The target is thioredoxin from Actinomycetes: MAPKPVDALTETAFPDRVLAAETPVLIQFWAPWCAPCRMMTPIVEQIAEEQKGHLDVVKVNVDDEPALAIQHGVSSIPAFIVYADGERKEQWVGASPKPVLERTLAAYLR

The starting binder is an antibody Fv: VH: QVQLVQSGAEVKKPGASVKVSCKAFGYGSTNNLTHWVRQAPGQGLEWVGWIHPYYPVTRYAQKFQGRVTMTRDTSISTAYMELSRLRSDDTAVYYCARREVIGKRIRISWGQGTMVTVSS VL: DIQMTQSPSSVSASVGDRVTIACQASQYVSNYLNWYQQRPGKAPQLLIYKATYLQSGVPSRFSGSGSGTDFTLTINSLQPEDFATYYCQQTLFSPRTFGGGTKLEIK

Predicted structure:
Amino acid sequence: MAPKPVDALTETAFPDRVLAAETPVLIQFWAPWCAPCRMMTPIVEQIAEEQKGHLDVVKVNVDDEPALAIQHGVSSIPAFIVYADGERKEQWVGASPKPVLERTLAAYLR
Amino acid sequence: QVQLVQSGAEVKKPGASVKVSCKAFGYGSTNNLTHWVRQAPGQGLEWVGWIHPYYPVTRYAQKFQGRVTMTRDTSISTAYMELSRLRSDDTAVYYCARREVIGKRIRISWGQGTMVTVSS
Amino acid sequence: DIQMTQSPSSVSASVGDRVTIACQASQYVSNYLNWYQQRPGKAPQLLIYKATYLQSGVPSRFSGSGSGTDFTLTINSLQPEDFATYYCQQTLFSPRTFGGGTKLEIK
């Protein structure tokens, strides 16, 4: 079964979807013109499906939501942020293989 | 495990204000959002809002916007909900709730509830 | 605001019965749906989160199903302690609206 697309996040939705989330949240900052971002899409979708119920995954199109990118100091994409318990826990830049991303997330899924 | 202890019952006249406290004890007491939920006698649950423990961010149900203020004092792990211009249909038990995440598990801790009675 | 409609508003049942409770959201809420049990005079207790995941310590006779707008709580083989009021709550949007509740009474 193919993984479902990851929801887009807006600035208006950020407090409820991220700060008040019931599980840890992985945020991908991306844009349609960013080839490495698009390569990460299926990886991020697979993780979202595998960790359903334990991890929320959302994406931010930096062209549509520049305020969110600025607020999080995102100057290069793809960028990734983990929130847990309403706090930013991790932030990094760059595409990576699925196992590398999973290792980074492991602390938040146990 | 987080325990939430709320301030005692209050009787108020219409037009007054009430401020309910919710003090957290135990694991993770300072890092989780505090939700407020009320329940009028014999009625269902009604979400009032939430407050972030650190960031100056709140969300209120629209029907309470302008009458409710949520604050917190992180040094004593206490959240507050103040409701002003009280009217008889504000009579309810007011609960605070906090979520804990323990591994892949979620737990919601609730305060014991604070009865607020508004009568003329 | 998203309206959450529970049905039925009350149900009478016997120990050992299977009971289903429905909850319908007025807008798509994905799987962001919690179920709570509330006994008289007590605070609510979380039973199910994210529509289908049992809270720790909740007996396996409870299950949740659904996604999108239509959700169901099922209790298999009712026990005496299951007679309570049950609420659904969507958690995707503010306000985090509750359903009107379903009171489960002993027959």

The site centres on target residues P15 to P24, where nonpolar P15, L19 and A20 sit among acidic D16 and E22. Nearby lie K52 to D56, D85 to E87 and the C-terminus. Binder residues are marked HC (heavy chain) or LC (light chain), and unmarked residues are the target's. Numbering runs sequentially along each chain.

Every structure and binding effect here is computed rather than measured. Each trial is compared with the parent, the best design so far.

Problem: What happens to predicted binding with LC N34->Y in CDR-L1?

Solution: It falls sharply. The asparagine hydrogen-bonds to E22, whereas the tyrosine variant cannot be placed reliably on the target. The ring may be too bulky here, though that is only an inference.

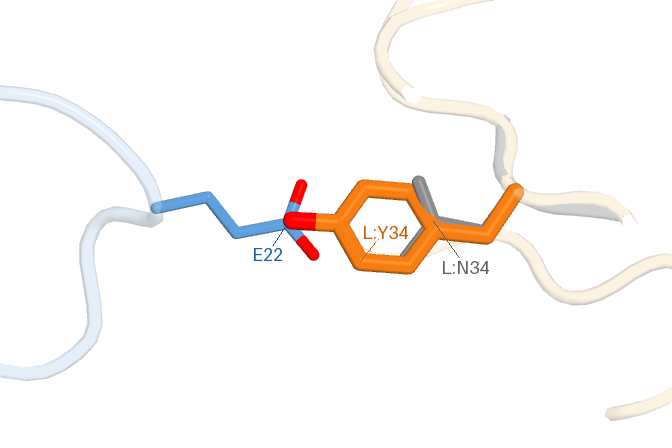
LC N34->Y near E22, laid onto the parent's pose, with the old side chain gray, the new one orange and the target blue. Throughout, dashed lines are the polar contacts of just the one model drawn; the description keeps to bonds found in a majority of the models.

Problem: Should HC Y55->T in CDR-H2 count as a gain-of-binding mutation?

Solution: No, it is predicted to be neutral, and the parent stays. Tyrosine rests against L19, which the shorter threonine only grazes. That ring contact seems dispensable.

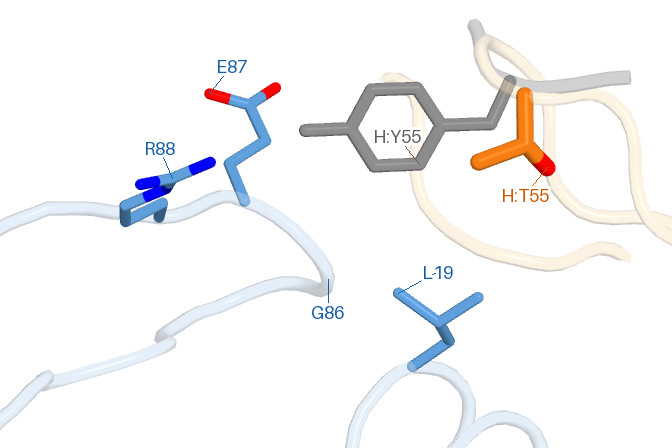
HC Y55->T with L19, G86, E87 and R88.

Problem: Does LC L92->Q in CDR-L3 improve modelled binding?

Solution: No, it is a large regression. Leucine lies against R17, while glutamine hardly reaches it, and the LC K50 hydrogen bond to T23 also disappears. A nonpolar side chain probably suits arginine's hydrocarbon stem better than an amide does.

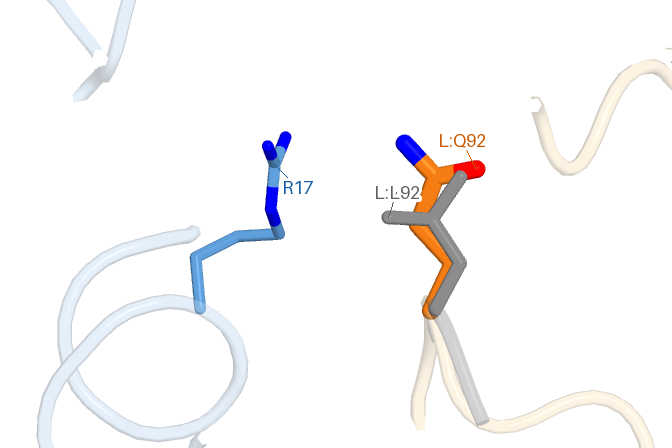
LC L92->Q beside R17.

Problem: Is the CDR-H2 variant HC V57->W predicted to bind more strongly?

Solution: No, it is expected to bind far more weakly. Valine touches P15, whereas tryptophan meets F14 and L19, and HC Y55 loses its own contact with L19. The large ring may crowd its neighbours.

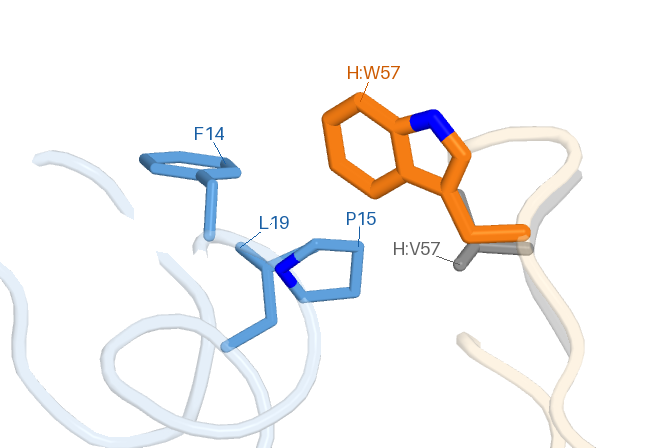
HC V57->W with F14, P15 and L19.

Problem: How does computed binding respond to HC R99->N in CDR-H3?

Solution: It increases, making this the new parent. Asparagine keeps arginine's contact with E22 but gives up its hydrogen bond to the A21 backbone. Contacts are also lost elsewhere, so they do not explain the gain.

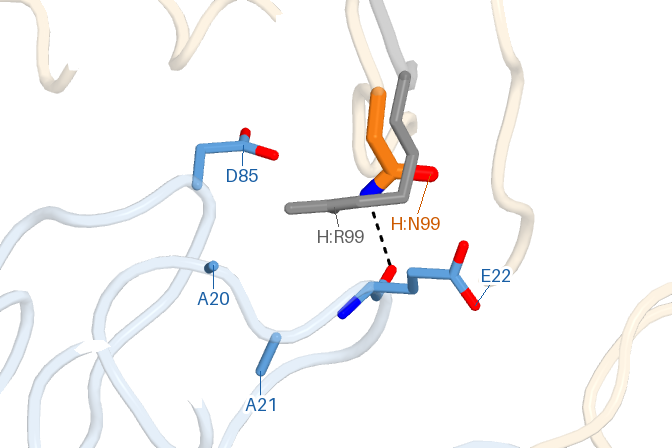
HC R99->N with A20, A21, E22 and D85.

Problem: Do HC T30->K, LC Y32->H and LC F93->L together gain binding?

Solution: Yes, a gain is predicted, and all three carry forward. In CDR-L3, leucine settles against R17, where phenylalanine has no lasting contact. In CDR-L1, histidine loses tyrosine's hydrogen bonds to R17 and D56, while neither residue at HC 30 steadily touches the target. The leucine may help, but its share cannot be separated.

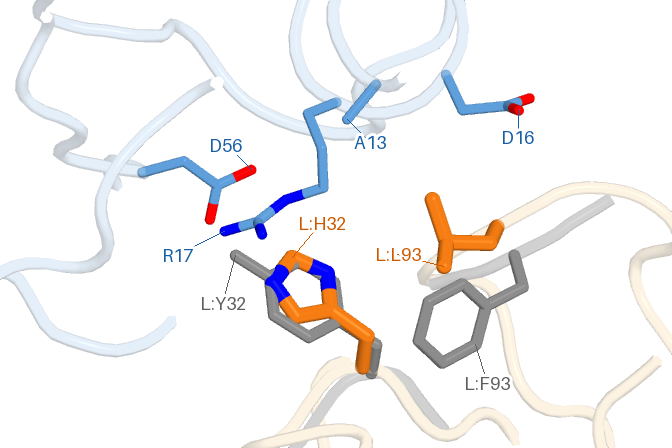
LC Y32->H and LC F93->L with A13, D16, R17 and D56.

Problem: Is the combination HC N31->K, LC Y49->N and LC S94->H an improvement?

Solution: No, predicted binding is much worse. In CDR-L3, serine hydrogen-bonds to D16 through both backbone and side chain, while histidine merely leans on it. Framework position LC 49 loses its faint touch on G53 and H54, and HC 31 stays marginal. The lost D16 bonds are a plausible but unisolated cause.

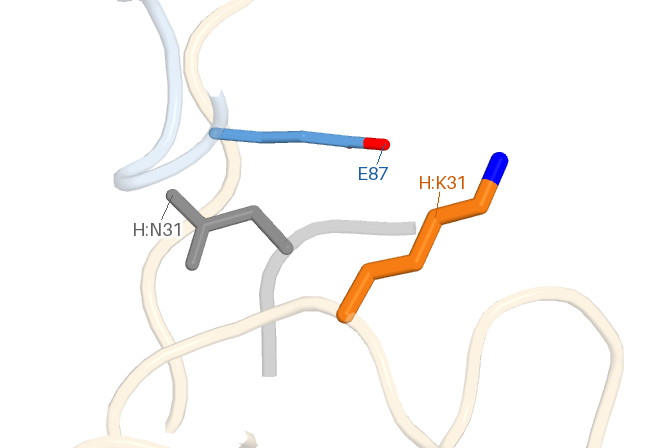
HC N31->K near E87, with the parent laid onto the new pose.

Problem: Is HC V101->R in CDR-H3 expected to strengthen binding?

Solution: Yes, predicted binding is stronger, and this becomes the parent. Arginine keeps valine's contact with P24, then adds a salt bridge to D85 and a hydrogen bond to the Y108 backbone. Its long stem and charged tip seem to suit a nonpolar patch beside an acid. Elsewhere, HC N31 gains hydrogen bonds to the backbone of A21 and E22.

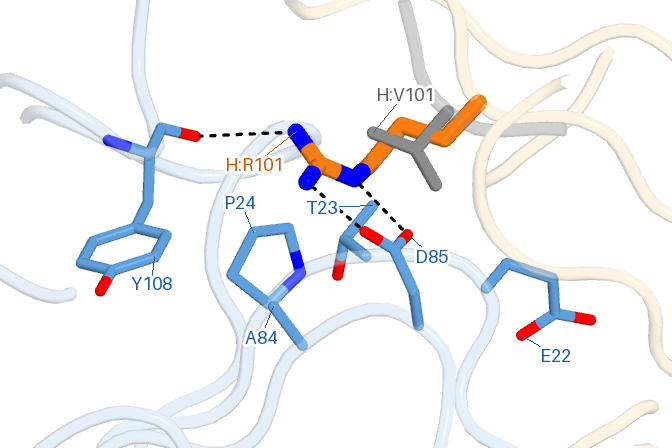
HC V101->R with P24, D85, Y108 and their neighbours.

Problem: What does LC L33->V in CDR-L1 do to modelled binding?

Solution: It stays put, as does the parent. Neither side chain makes lasting contact with the target, which may be why the swap matters little.

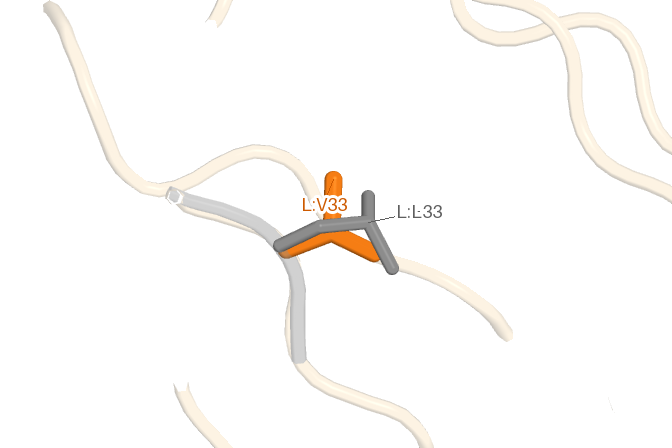
LC L33->V, with no target residue close enough to draw.

Problem: Do HC Y54->R, HC R101->W and HC K104->Y make a gain-of-binding variant?

Solution: No, it is predicted to lose binding. Arginine at HC 54 keeps the E87 contact and adds a salt bridge. Tryptophan, however, covers T23 and P24 without bonding to D85 or Y108, and tyrosine at HC 104 gives up lysine's hold on H54 and L109. These CDR-H3 losses may outweigh the new charge pair.

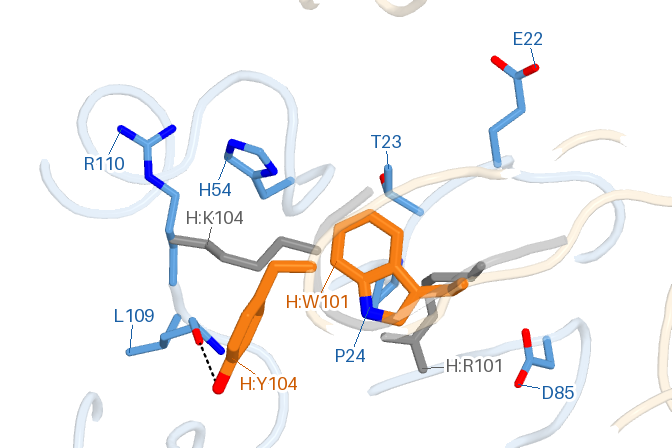
HC R101->W and HC K104->Y with T23, P24, H54, D85, L109 and R110.

Problem: Do HC R101->N, HC I106->K and LC L93->Y improve on the parent?

Solution: No, computed binding regresses. Asparagine trades arginine's contacts with P24, D85 and Y108 for a hydrogen bond to the E22 backbone. Tyrosine only brushes D16 and R17, where leucine nestles against A13 and R17. Lysine gains a salt bridge to E22 but loses T23. No single mutation can be blamed.

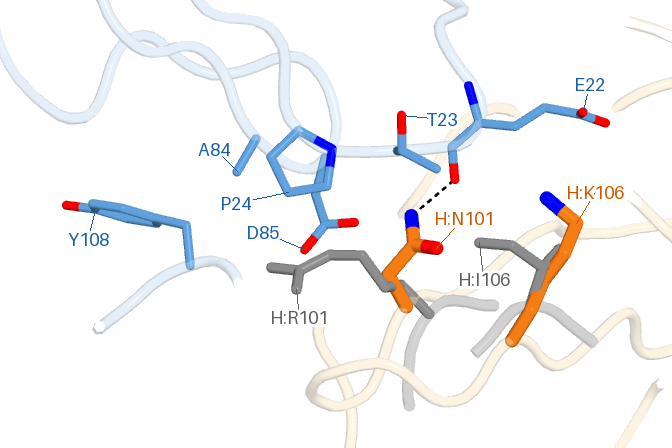
HC R101->N and HC I106->K with E22, T23, P24, D85 and Y108.

Problem: Is the CDR-H2 variant HC W50->N predicted to bind more tightly?

Solution: No, the prediction is far weaker binding. Tryptophan spans P15, D16 and A20 and hydrogen-bonds to D16, while asparagine holds none of them. The indole's broad face and hydrogen-bond donor appear well matched to this helix.

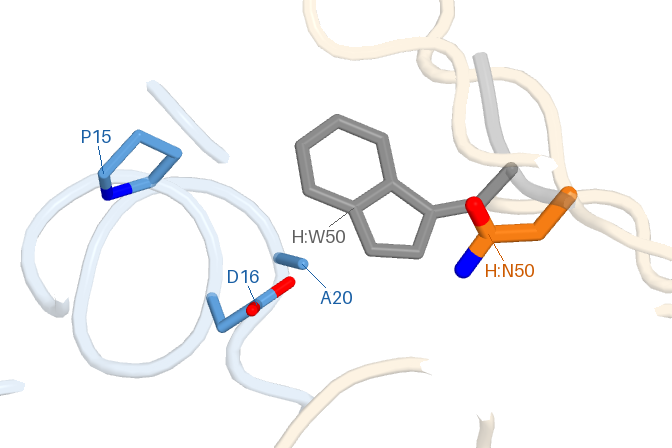
HC W50->N with P15, D16 and A20.

Problem: Where does HC Y54->H in CDR-H2 take predicted binding?

Solution: It stays about level, so the parent is kept. Both rings rest on E87, and histidine adds a hydrogen bond to it without evident benefit.

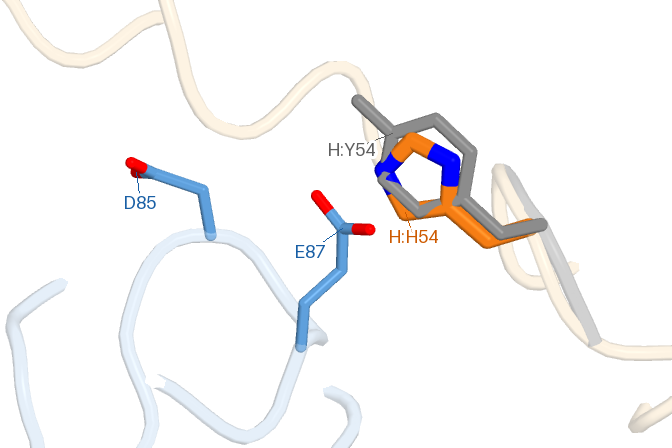
HC Y54->H with D85 and E87.

Problem: Should HC I106->G in CDR-H3 be considered a gain for binding?

Solution: No, a loss is predicted. Isoleucine sits against E22 and T23, and glycine has no side chain to replace it. The lost contact, and perhaps a floppier loop, could account for the drop.

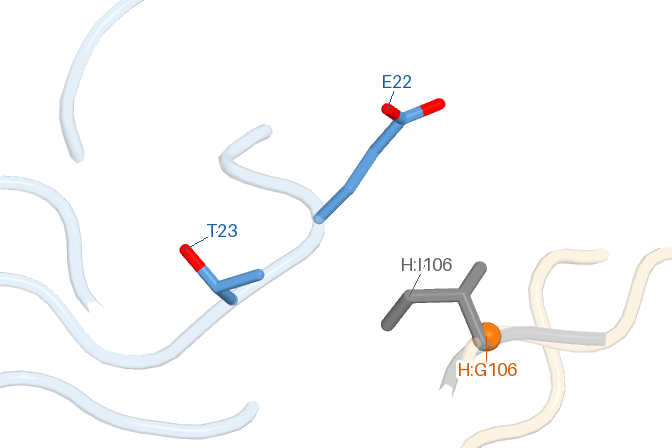
HC I106->G with E22 and T23.

Problem: Does combining HC L33->I, HC K104->G and HC I106->L improve binding?

Solution: No, modelled binding is neither better nor worse, and the parent remains. In CDR-H1, isoleucine keeps A20 and adds L19. Glycine exchanges lysine's H54 and L109 contacts for a backbone hydrogen bond with R110, while leucine keeps E22 but not T23. Gains and losses may cancel.

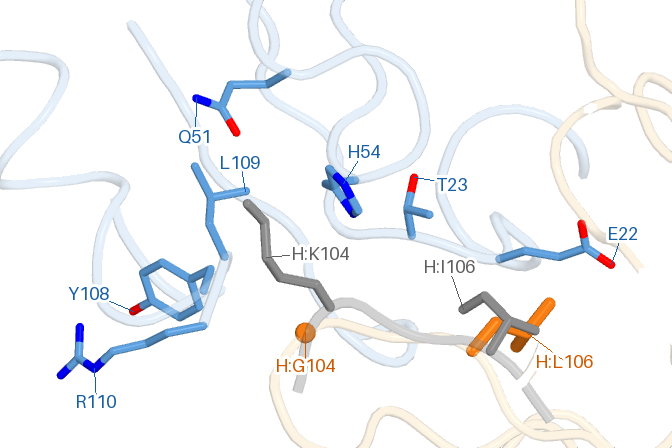
HC K104->G and HC I106->L with E22, T23, H54, L109 and R110.

The best design carries HC T30->K, HC R99->N, HC V101->R, LC Y32->H and LC F93->L, and is predicted to bind far better than the start.

Its sequence is: VH: QVQLVQSGAEVKKPGASVKVSCKAFGYGSKNNLTHWVRQAPGQGLEWVGWIHPYYPVTRYAQKFQGRVTMTRDTSISTAYMELSRLRSDDTAVYYCARNERIGKRIRISWGQGTMVTVSS VL: DIQMTQSPSSVSASVGDRVTIACQASQYVSNHLNWYQQRPGKAPQLLIYKATYLQSGVPSRFSGSGSGTDFTLTINSLQPEDFATYYCQQTLLSPRTFGGGTKLEIK

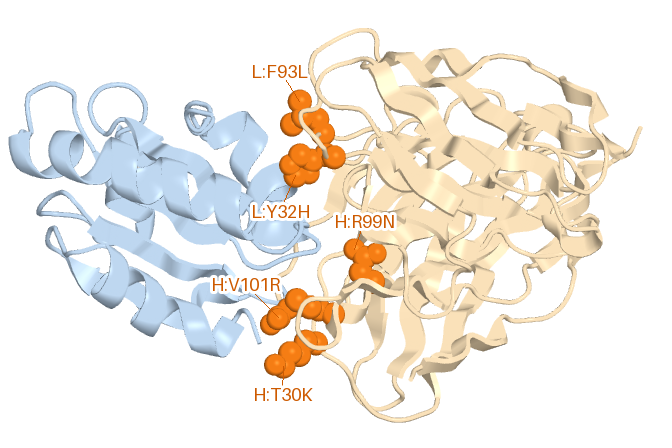
The whole final complex, with the target pale blue, the binder pale orange and side chains that differ from the start as orange spheres.

What does this target want? Along P15 to A20, the predictions favor tryptophan at HC 50, compact valine at HC 57 and leucine at LC 92. Leucine at LC 93 and a hydrogen-bonding serine at LC 94 also look useful, though that evidence comes from combined mutations. In CDR-H3, they favor asparagine over arginine at HC 99, arginine at HC 101 reaching across P24 to D85, and an aliphatic side chain at HC 106 against E22.

The predictions argue against large rings at LC 34 and HC 57, amides at HC 50 and LC 92, and glycine at HC 106. HC 54, HC 55 and LC 33 tolerate some change. Extra salt bridges and hydrogen bonds do not guarantee better predicted binding, and look most promising when the side chain also preserves its existing nonpolar contact.